A phenylalanine on the last strand of the target, a DUF1330 domain-containing protein from Paenibacillaceae, lies at the heart of the site. Around it are a tryptophan, a methionine and other side chains of the sheet, and beyond it the strand runs into a tail rich in arginine and leucine. The binder is a 64-residue minibinder.

Target sequence: MNAYALMVEYRIEEEARADYLALIGRLAEGGVPVSLYEGTDQPNLFVEIWPAASEEEARACQEERLSERSPWVGIGGMVAGGRSRIHAWTFKPSLGRRPLA

Starting binder sequence: MSNEEALEILAEYLRRVRPELLEEVEWVEIFENDQGQFAIIVYTKDGKKHVFFMRHLIEALAAQ

Predicted complex (target, then binder):
């Protein structure tokens, strides 16, 4: 059971969408433990979810993901508004799965 | 913000903006970051997950 996650969120320029999808397809083939989602009502809004066993591990993952060393650094040129608009957060469970009521 | 307040905002968003999705919701789950911001995971009956960030929900409702 994952108690924590790093979530990385950004919007991709429409013109860069095809290149972005090609890039993440290649990166995902490397067996990286990231889940990729596109926003339901937000076209070109993408969310990376990286599992972590602890808050410390999630923060370490965040530092590595945002570093110049990351294979994912190339996404920055594809982001609407530039790499400063990439948002990364460490998340922990607040409410367990339940019906909406 | 409380979990209950977050769910009320999600429900209002779904009711106003995505009423067809509201009918399909089976489960919800909330994650919180170290700045108190929420991400809500909505599980639909077809087994899909939909990720909503609280700030986006609030912005969308303010734009109505």
């Amino acid at each position: 059971m994952n108690a924590y996650a790093l979530m990385v969120e950004y919007r991709i320029e429409e013109e860069a969408r095809a290149d972005y999808l090609a890039l993440i397809g290649r990166l995902a083939e490397g067996g990286v433990p990231v889940s990729l989602y596109e926003g339901t009502d937000q076209p070109n809004l993408f969310v990376e979810i990286w599992p972590a066993a602890s808050e410390e591990e999630a923060r370490a993952c965040q530092e590595e993901r945002l570093s110049e060393r990351s294979p994912w650094v190339g996404i920055g040129g594809m982001v609407a508004g530039g790499r400063s608009r990439i948002h990364a957060w460490t998340f922990k469970p607040s409410l367990g799965r339940r019906p909406l009521a | 913000m409380s979990n209950e307040e977050a769910l009320e905002i999600l429900a209002e968003y779904l009711r106003r903006v995505r009423p067809e999705l509201l009918e399909e919701v089976e489960w919800v789950e909330i994650f919180e970051n170290d700045q108190g911001q929420f991400a809500i995971i909505v599980y639909t009956k077809d087994g899909k997950k939909h990720v909503f960030f609280m700030r986006h929900l609030i912005e969308a409702l303010a734009a109505q």

All structures and effects described here come from computational assessment of the interface, not from experiment.

In the starting model, the binder's first strand forms backbone hydrogen bonds with the target's K92, S94, L95 and R98, while its sheet covers the target's central F91 and nearby M7 and W89. Each mutant is compared with the parent sequence, the best binder up to that point.

The first mutant combines N3M and H56Y. N3, in the binder's first helix, hydrogen-bonds to the target's S94 and rests against L95; H56, in the third helix, grazes the target's E9 and L45. The pair is predicted to be harmful, and no reliable complex emerges. Methionine cannot reproduce asparagine's hydrogen bonds, although the tyrosine may share the blame.

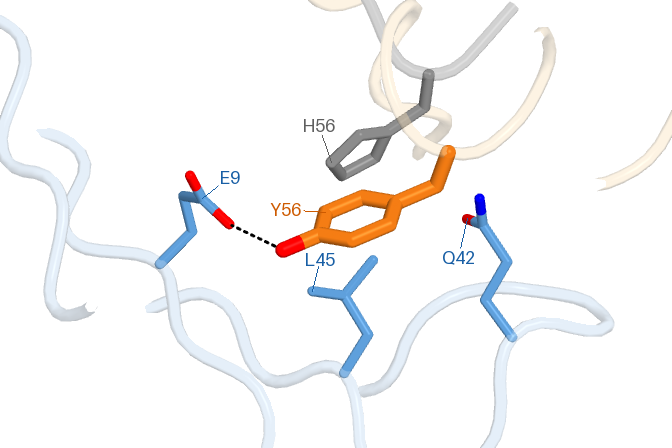
H56Y beside the target's E9, Q42 and L45, with the old side chain gray, the new one orange and target residues blue. The close-ups each come from a single predicted structure, whose polar contacts are dashed; only those that persist from model to model count as bonds in the text.

K49I alters a residue on the binder's third strand that lies against the target's Y37 and hydrogen-bonds to it. The result is a predicted gain, and this mutant becomes the parent sequence. Isoleucine keeps the contact without the hydrogen bond. A branched hydrocarbon probably suits both the strand and the aromatic ring better than a flexible, charged lysine.

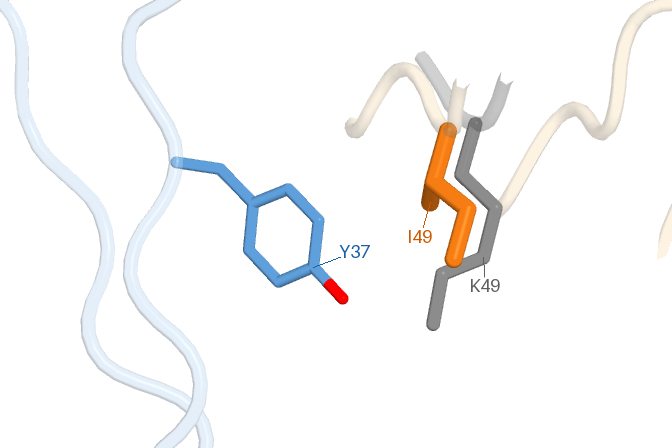
K49I beside the target's Y37.

Q37W and F38T lie on the second strand, where Q37 brushes the target's W89 and F91, and F38 brushes F91 and S94. Together they give a predicted loss. The tryptophan reaches both target rings, but the threonine makes no lasting contact, and the binder's A39 and R55 lose their packing against F91 and W89, respectively. The new contacts may come at the expense of established ones.

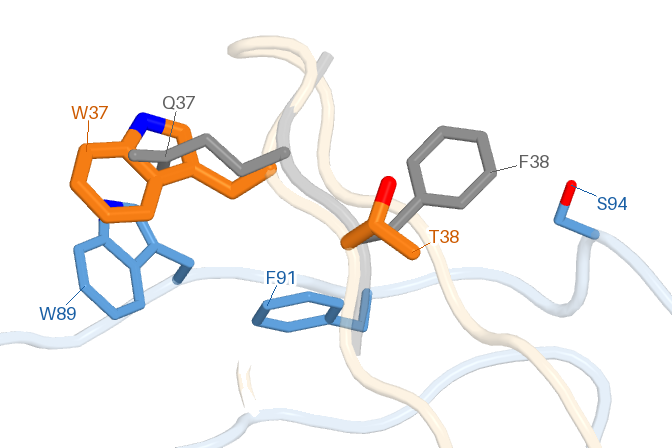
Q37W and F38T with the target's W89, F91 and S94.

The next mutant carries V25I and V28R. Both valines touch the target's L100, and V28 also lies against R98 and pairs with its backbone. A large loss is predicted, with no dependable binding mode. Arginine is the likelier cause, since it brings positive charge to a leucine contact beside the target's own arginines.

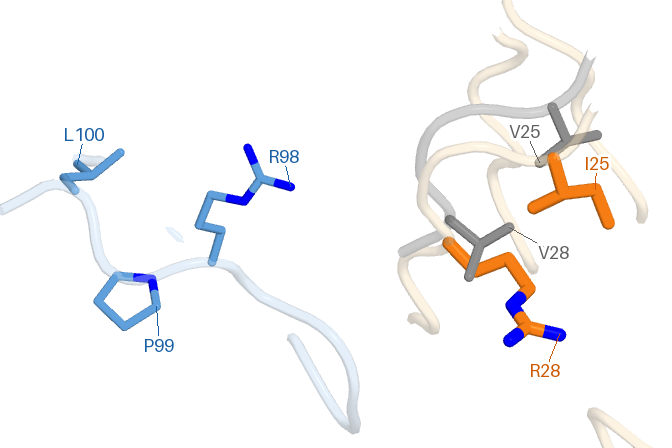
V28R and V25I near the target's R98, P99 and L100.

I49S and F53H both alter the third strand. I49 contacts the target's Y37, while F53 spans M7, E9, V47, W89 and F91. These changes are predicted to be harmful. Serine still meets Y37, but histidine retains only W89, and the salt bridge from the binder's R55 to the target's E9 disappears. The smaller, more polar ring seems to cover this largely nonpolar patch poorly.

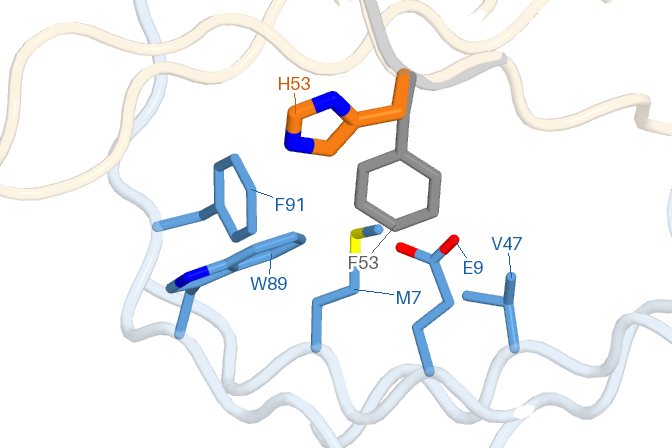
F53H among the target's M7, E9, V47, W89 and F91.

A39W is paired with H56E. A39, on the second strand, sits against the target's M7 and F91, and H56 now rests on L45. The predicted loss is large, and the model cannot place the binder with confidence. Tryptophan may be too bulky for the alanine's space, and glutamate may be repelled by the target's E9.

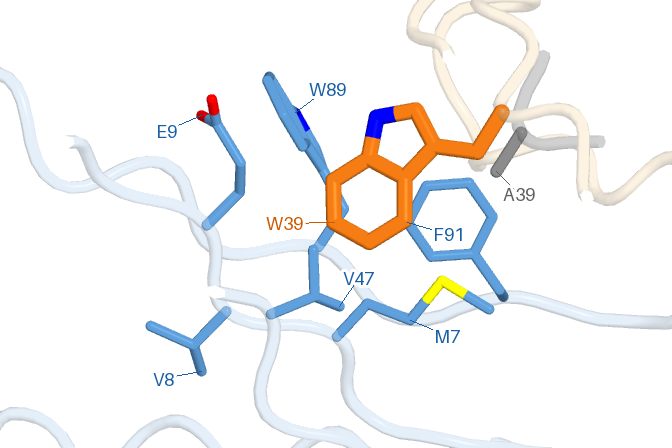
A39W with the target's M7, V8, E9, V47, W89 and F91.

In the mutant with F31I and D34V, the original first-strand phenylalanine touches the target's M1, M7, F91, K92 and P93, while D34, in a loop, only skims R59 and T90. The combination is predicted to be very harmful and yields no trustworthy complex. Isoleucine probably lacks the ring's reach, though valine could also disturb the loop.

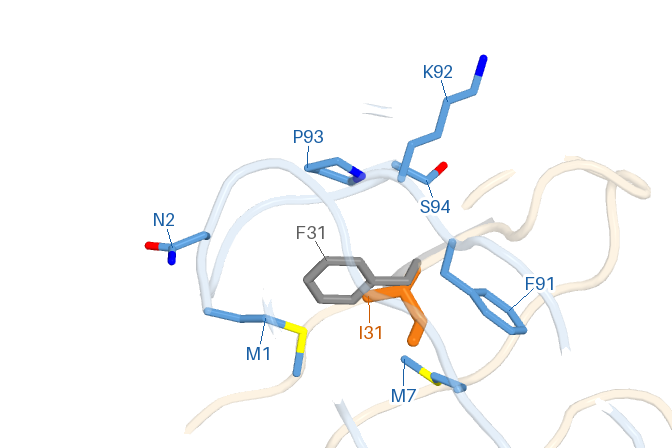
F31I, laid onto the parent's pose, near the target's M7, F91, K92 and P93.

N3S and F53L replace the asparagine bonded to the target's S94 and the ring lying over M7, V47, W89 and F91. A predicted loss follows, and the binder's placement is uncertain. Both side chains become smaller, so either may fall short of its partners.

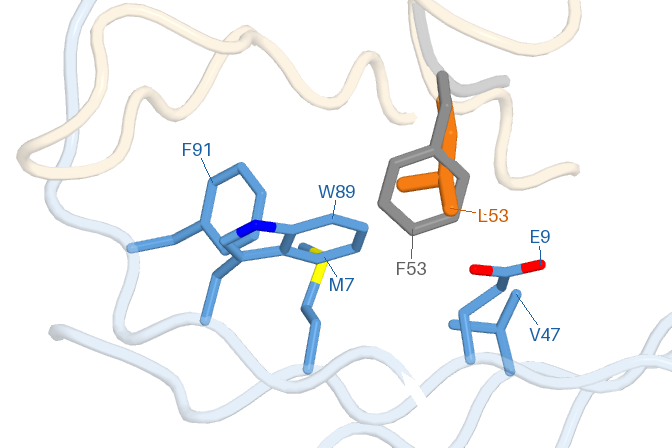
F53L with the target's M7, E9, V47, W89 and F91.

F53W alters that same ring, together with E29L, whose original glutamate lies along the target's R97 from the first strand. The outcome is a large predicted loss, without a credible docked structure. Leucine gives up a charge complementary to R97, and tryptophan may overfill the space at position 53.

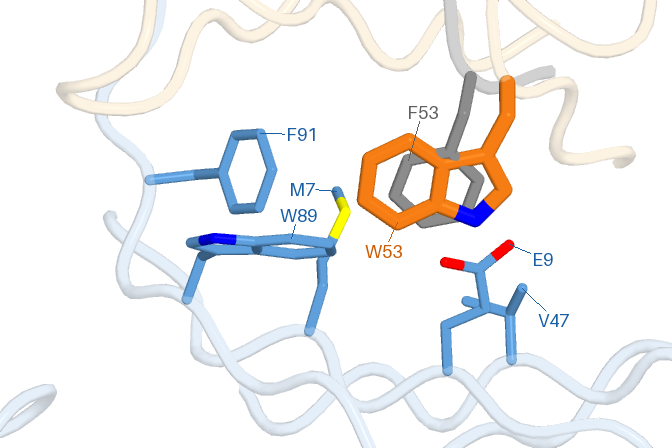
F53W with the target's M7, E9, V47, W89 and F91.

F31W changes only the ring that touches the target's M1, M7 and F91 through P93. This brings a large predicted gain and is carried forward in the parent sequence. Tryptophan keeps M7, F91, K92 and P93 and extends to N2, Y4 and A5, suggesting that it fills space left open by phenylalanine. The target's R97 also gains a salt bridge from the binder's E29 and a hydrogen bond from its Y43, although the binder's R55 leaves W89.

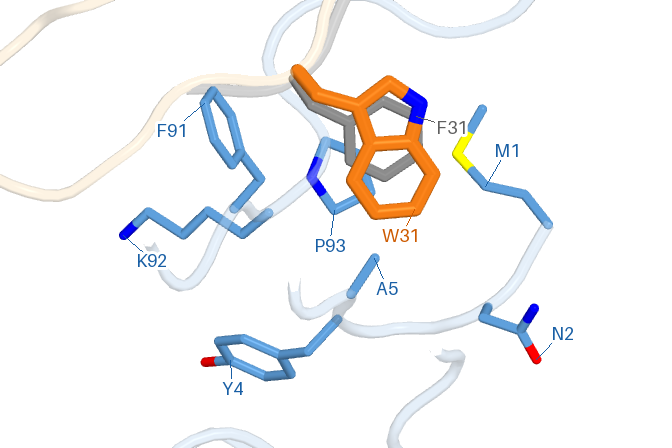
F31W beside the target's N2, Y4, A5, F91, K92 and P93.

E32F replaces a first-strand residue whose backbone hydrogen-bonds to the target's K92. It is predicted to be harmful. The backbone bond survives, and the ring adds contacts with K92, P93 and S94, so the contacts alone do not explain the loss. Removing an acid next to a lysine may contribute.

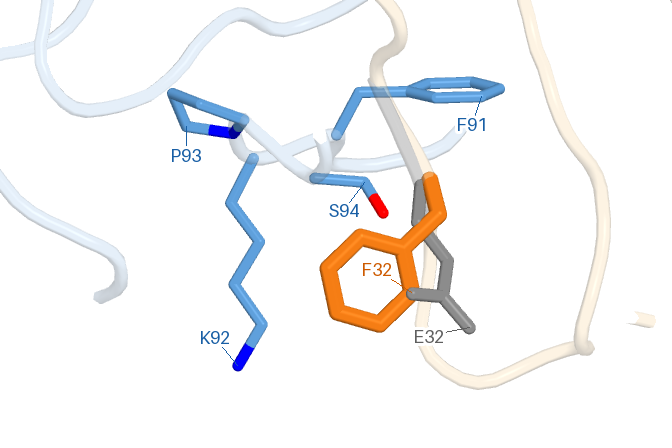
E32F with the target's F91, K92, P93 and S94.

E32D alters the same partner of K92 and comes with E26L, at a first-strand position that grazes the target's R98 and P99. The pair is predicted to be harmless but no improvement, so the parent sequence stays. Leucine remains peripheral, while aspartate keeps the backbone bond and adds a salt bridge to K92 and a hydrogen bond to S94. Any benefit may be offset as the binder's D34 approaches the target's like-charged E55.

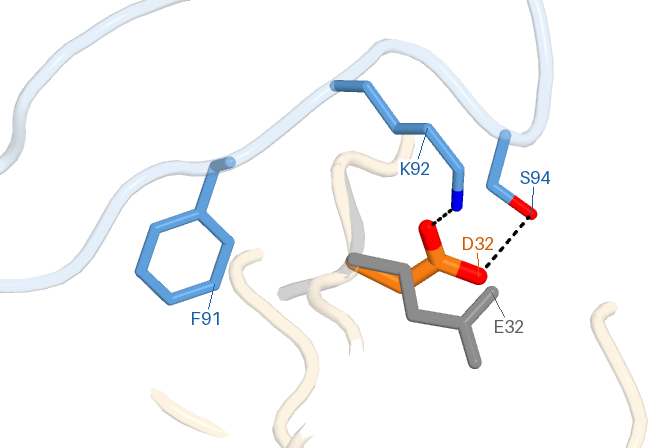
E32D with the target's F91, K92 and S94.

W31I and N33L replace the tryptophan reaching from the target's Y4 to P93 and a first-strand asparagine lying on W89 and F91. The prediction is a large loss, with no well-defined complex. Isoleucine at position 31 again seems too small, although here too a second change accompanies it.

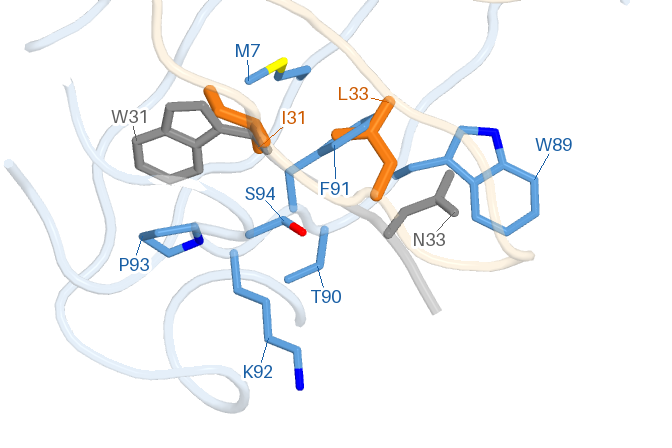
W31I and N33L, laid onto the parent's pose, near the target's M7, W89, F91 and P93.

I30F and E32N both fall within the strand pairing. I30 bonds to the backbone of the target's S94 and L95 and nestles against both, while E32 pairs with K92. This mutant is predicted to be very harmful. The backbone bonds to K92 and S94 persist, but position 30 loses L95 altogether, the binder's L7 also leaves L95, and its N3 loses part of its hold on S94. The bulkier ring plausibly pushes the tail away from the first helix.

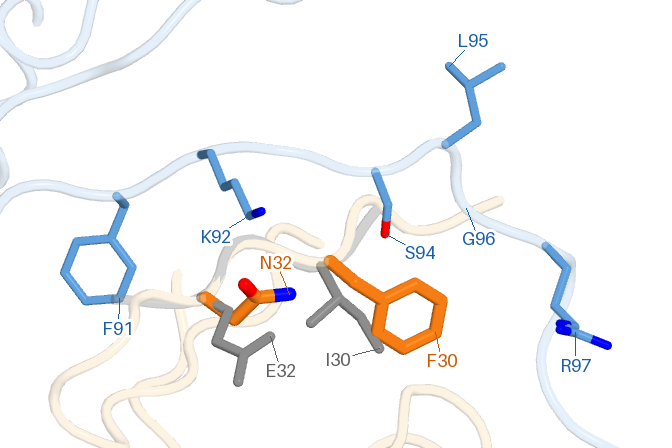
I30F and E32N along the target's K92, S94, L95 and R97.

L14F is combined with R18Q. L14, in the first helix, just reaches the target's L100, and R18, in a loop, forms a salt bridge with D41. The changes are predicted to be helpful, and both enter the parent sequence. Phenylalanine settles against L100 as the binder's L7 loses that contact, while glutamine only brushes T40 and D41. Better coverage of the leucine may outweigh the lost salt bridge, but the two effects cannot be separated.

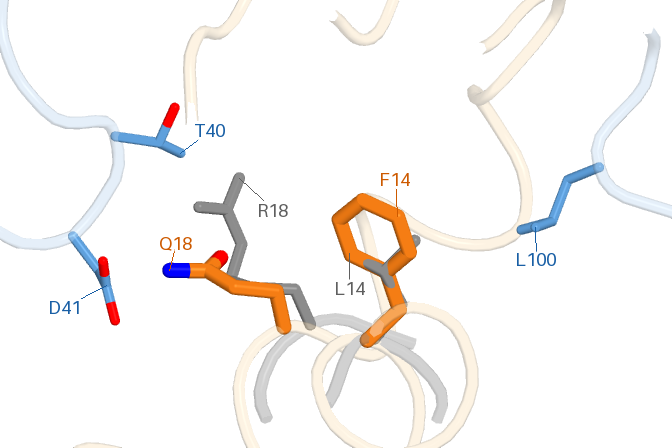
R18Q and L14F with the target's T40, D41 and L100.

A39E changes the small side chain facing the target's M7 and F91. A large predicted loss results, and no convincing complex forms. Considered alongside the mutant containing A39W, this suggests a tight, nonpolar space with little tolerance for bulk or charge.

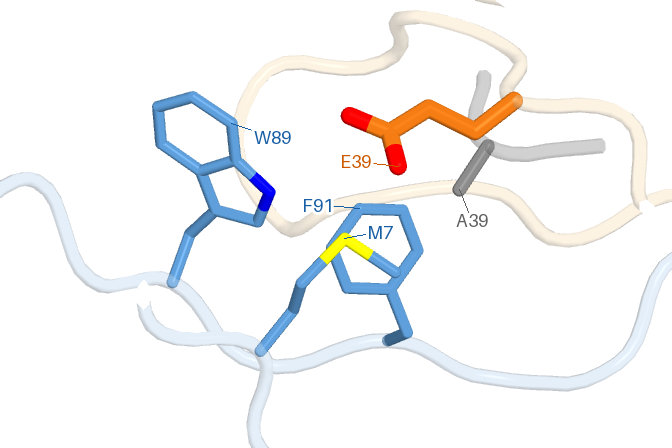
A39E with the target's M7, W89 and F91.

H50F replaces a third-strand histidine that touches and hydrogen-bonds to the target's T40. The effect is a predicted loss. Phenylalanine keeps the contact but cannot make the bond, and the binder's F52 loses touch with T40. New hydrogen bonds from the binder's Q18 to T40 and from its H56 to E9 apparently do not compensate.

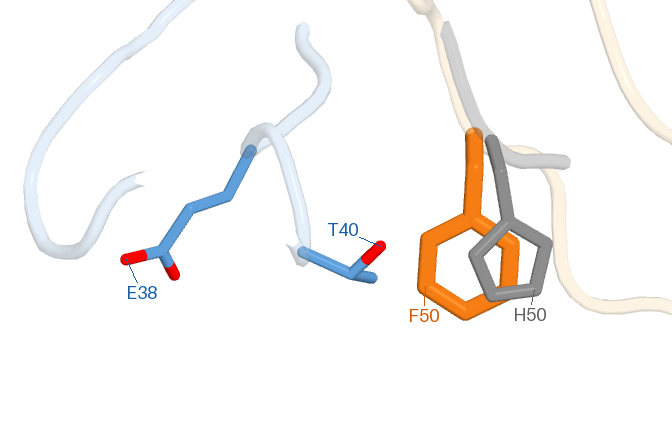
H50F near the target's E38 and T40.

The best design overall carries L14F, R18Q, F31W and K49I. It shows a large predicted gain over the start, and its interface is modelled with confidence.

Final binder sequence: MSNEEALEILAEYFRRVQPELLEEVEWVEIWENDQGQFAIIVYTKDGKIHVFFMRHLIEALAAQ

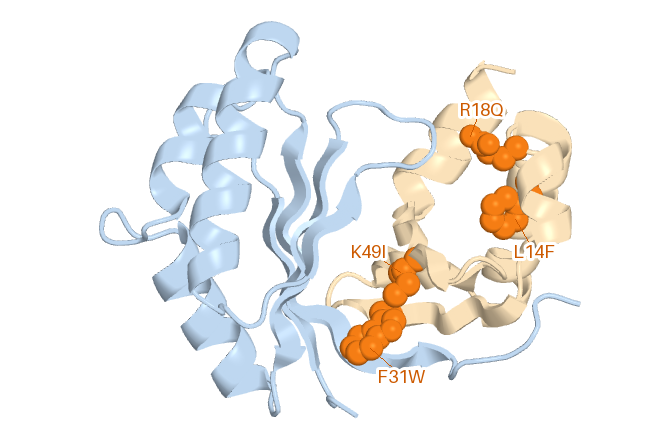
The final complex, with the target pale blue, the binder pale orange and side chains that differ from the start as orange spheres.

For this target, the predictions favor a binder strand that pairs with the backbone from K92 to R98 and presents a large aromatic residue, best tryptophan, at position 31 toward the target's Y4, A5, M7 and F91. Beside it they favor alanine at binder position 39 and phenylalanine at 53, though every replacement of F53 comes with another change. The binder's I49 suits the target's Y37, and the nonpolar F14, V25, V28 and I30 cover the tail's L95 and L100.

At the edges, the favored design keeps polar partners: the binder's N3 for the target's S94, H50 for T40, E29 for R97 and R55 for E9. The predictions argue against bulk or charge at position 39, a smaller side chain at 31, and phenylalanine at 32 or 50. On the evidence of paired changes, arginine at 28 and a ring at 30 are also best avoided.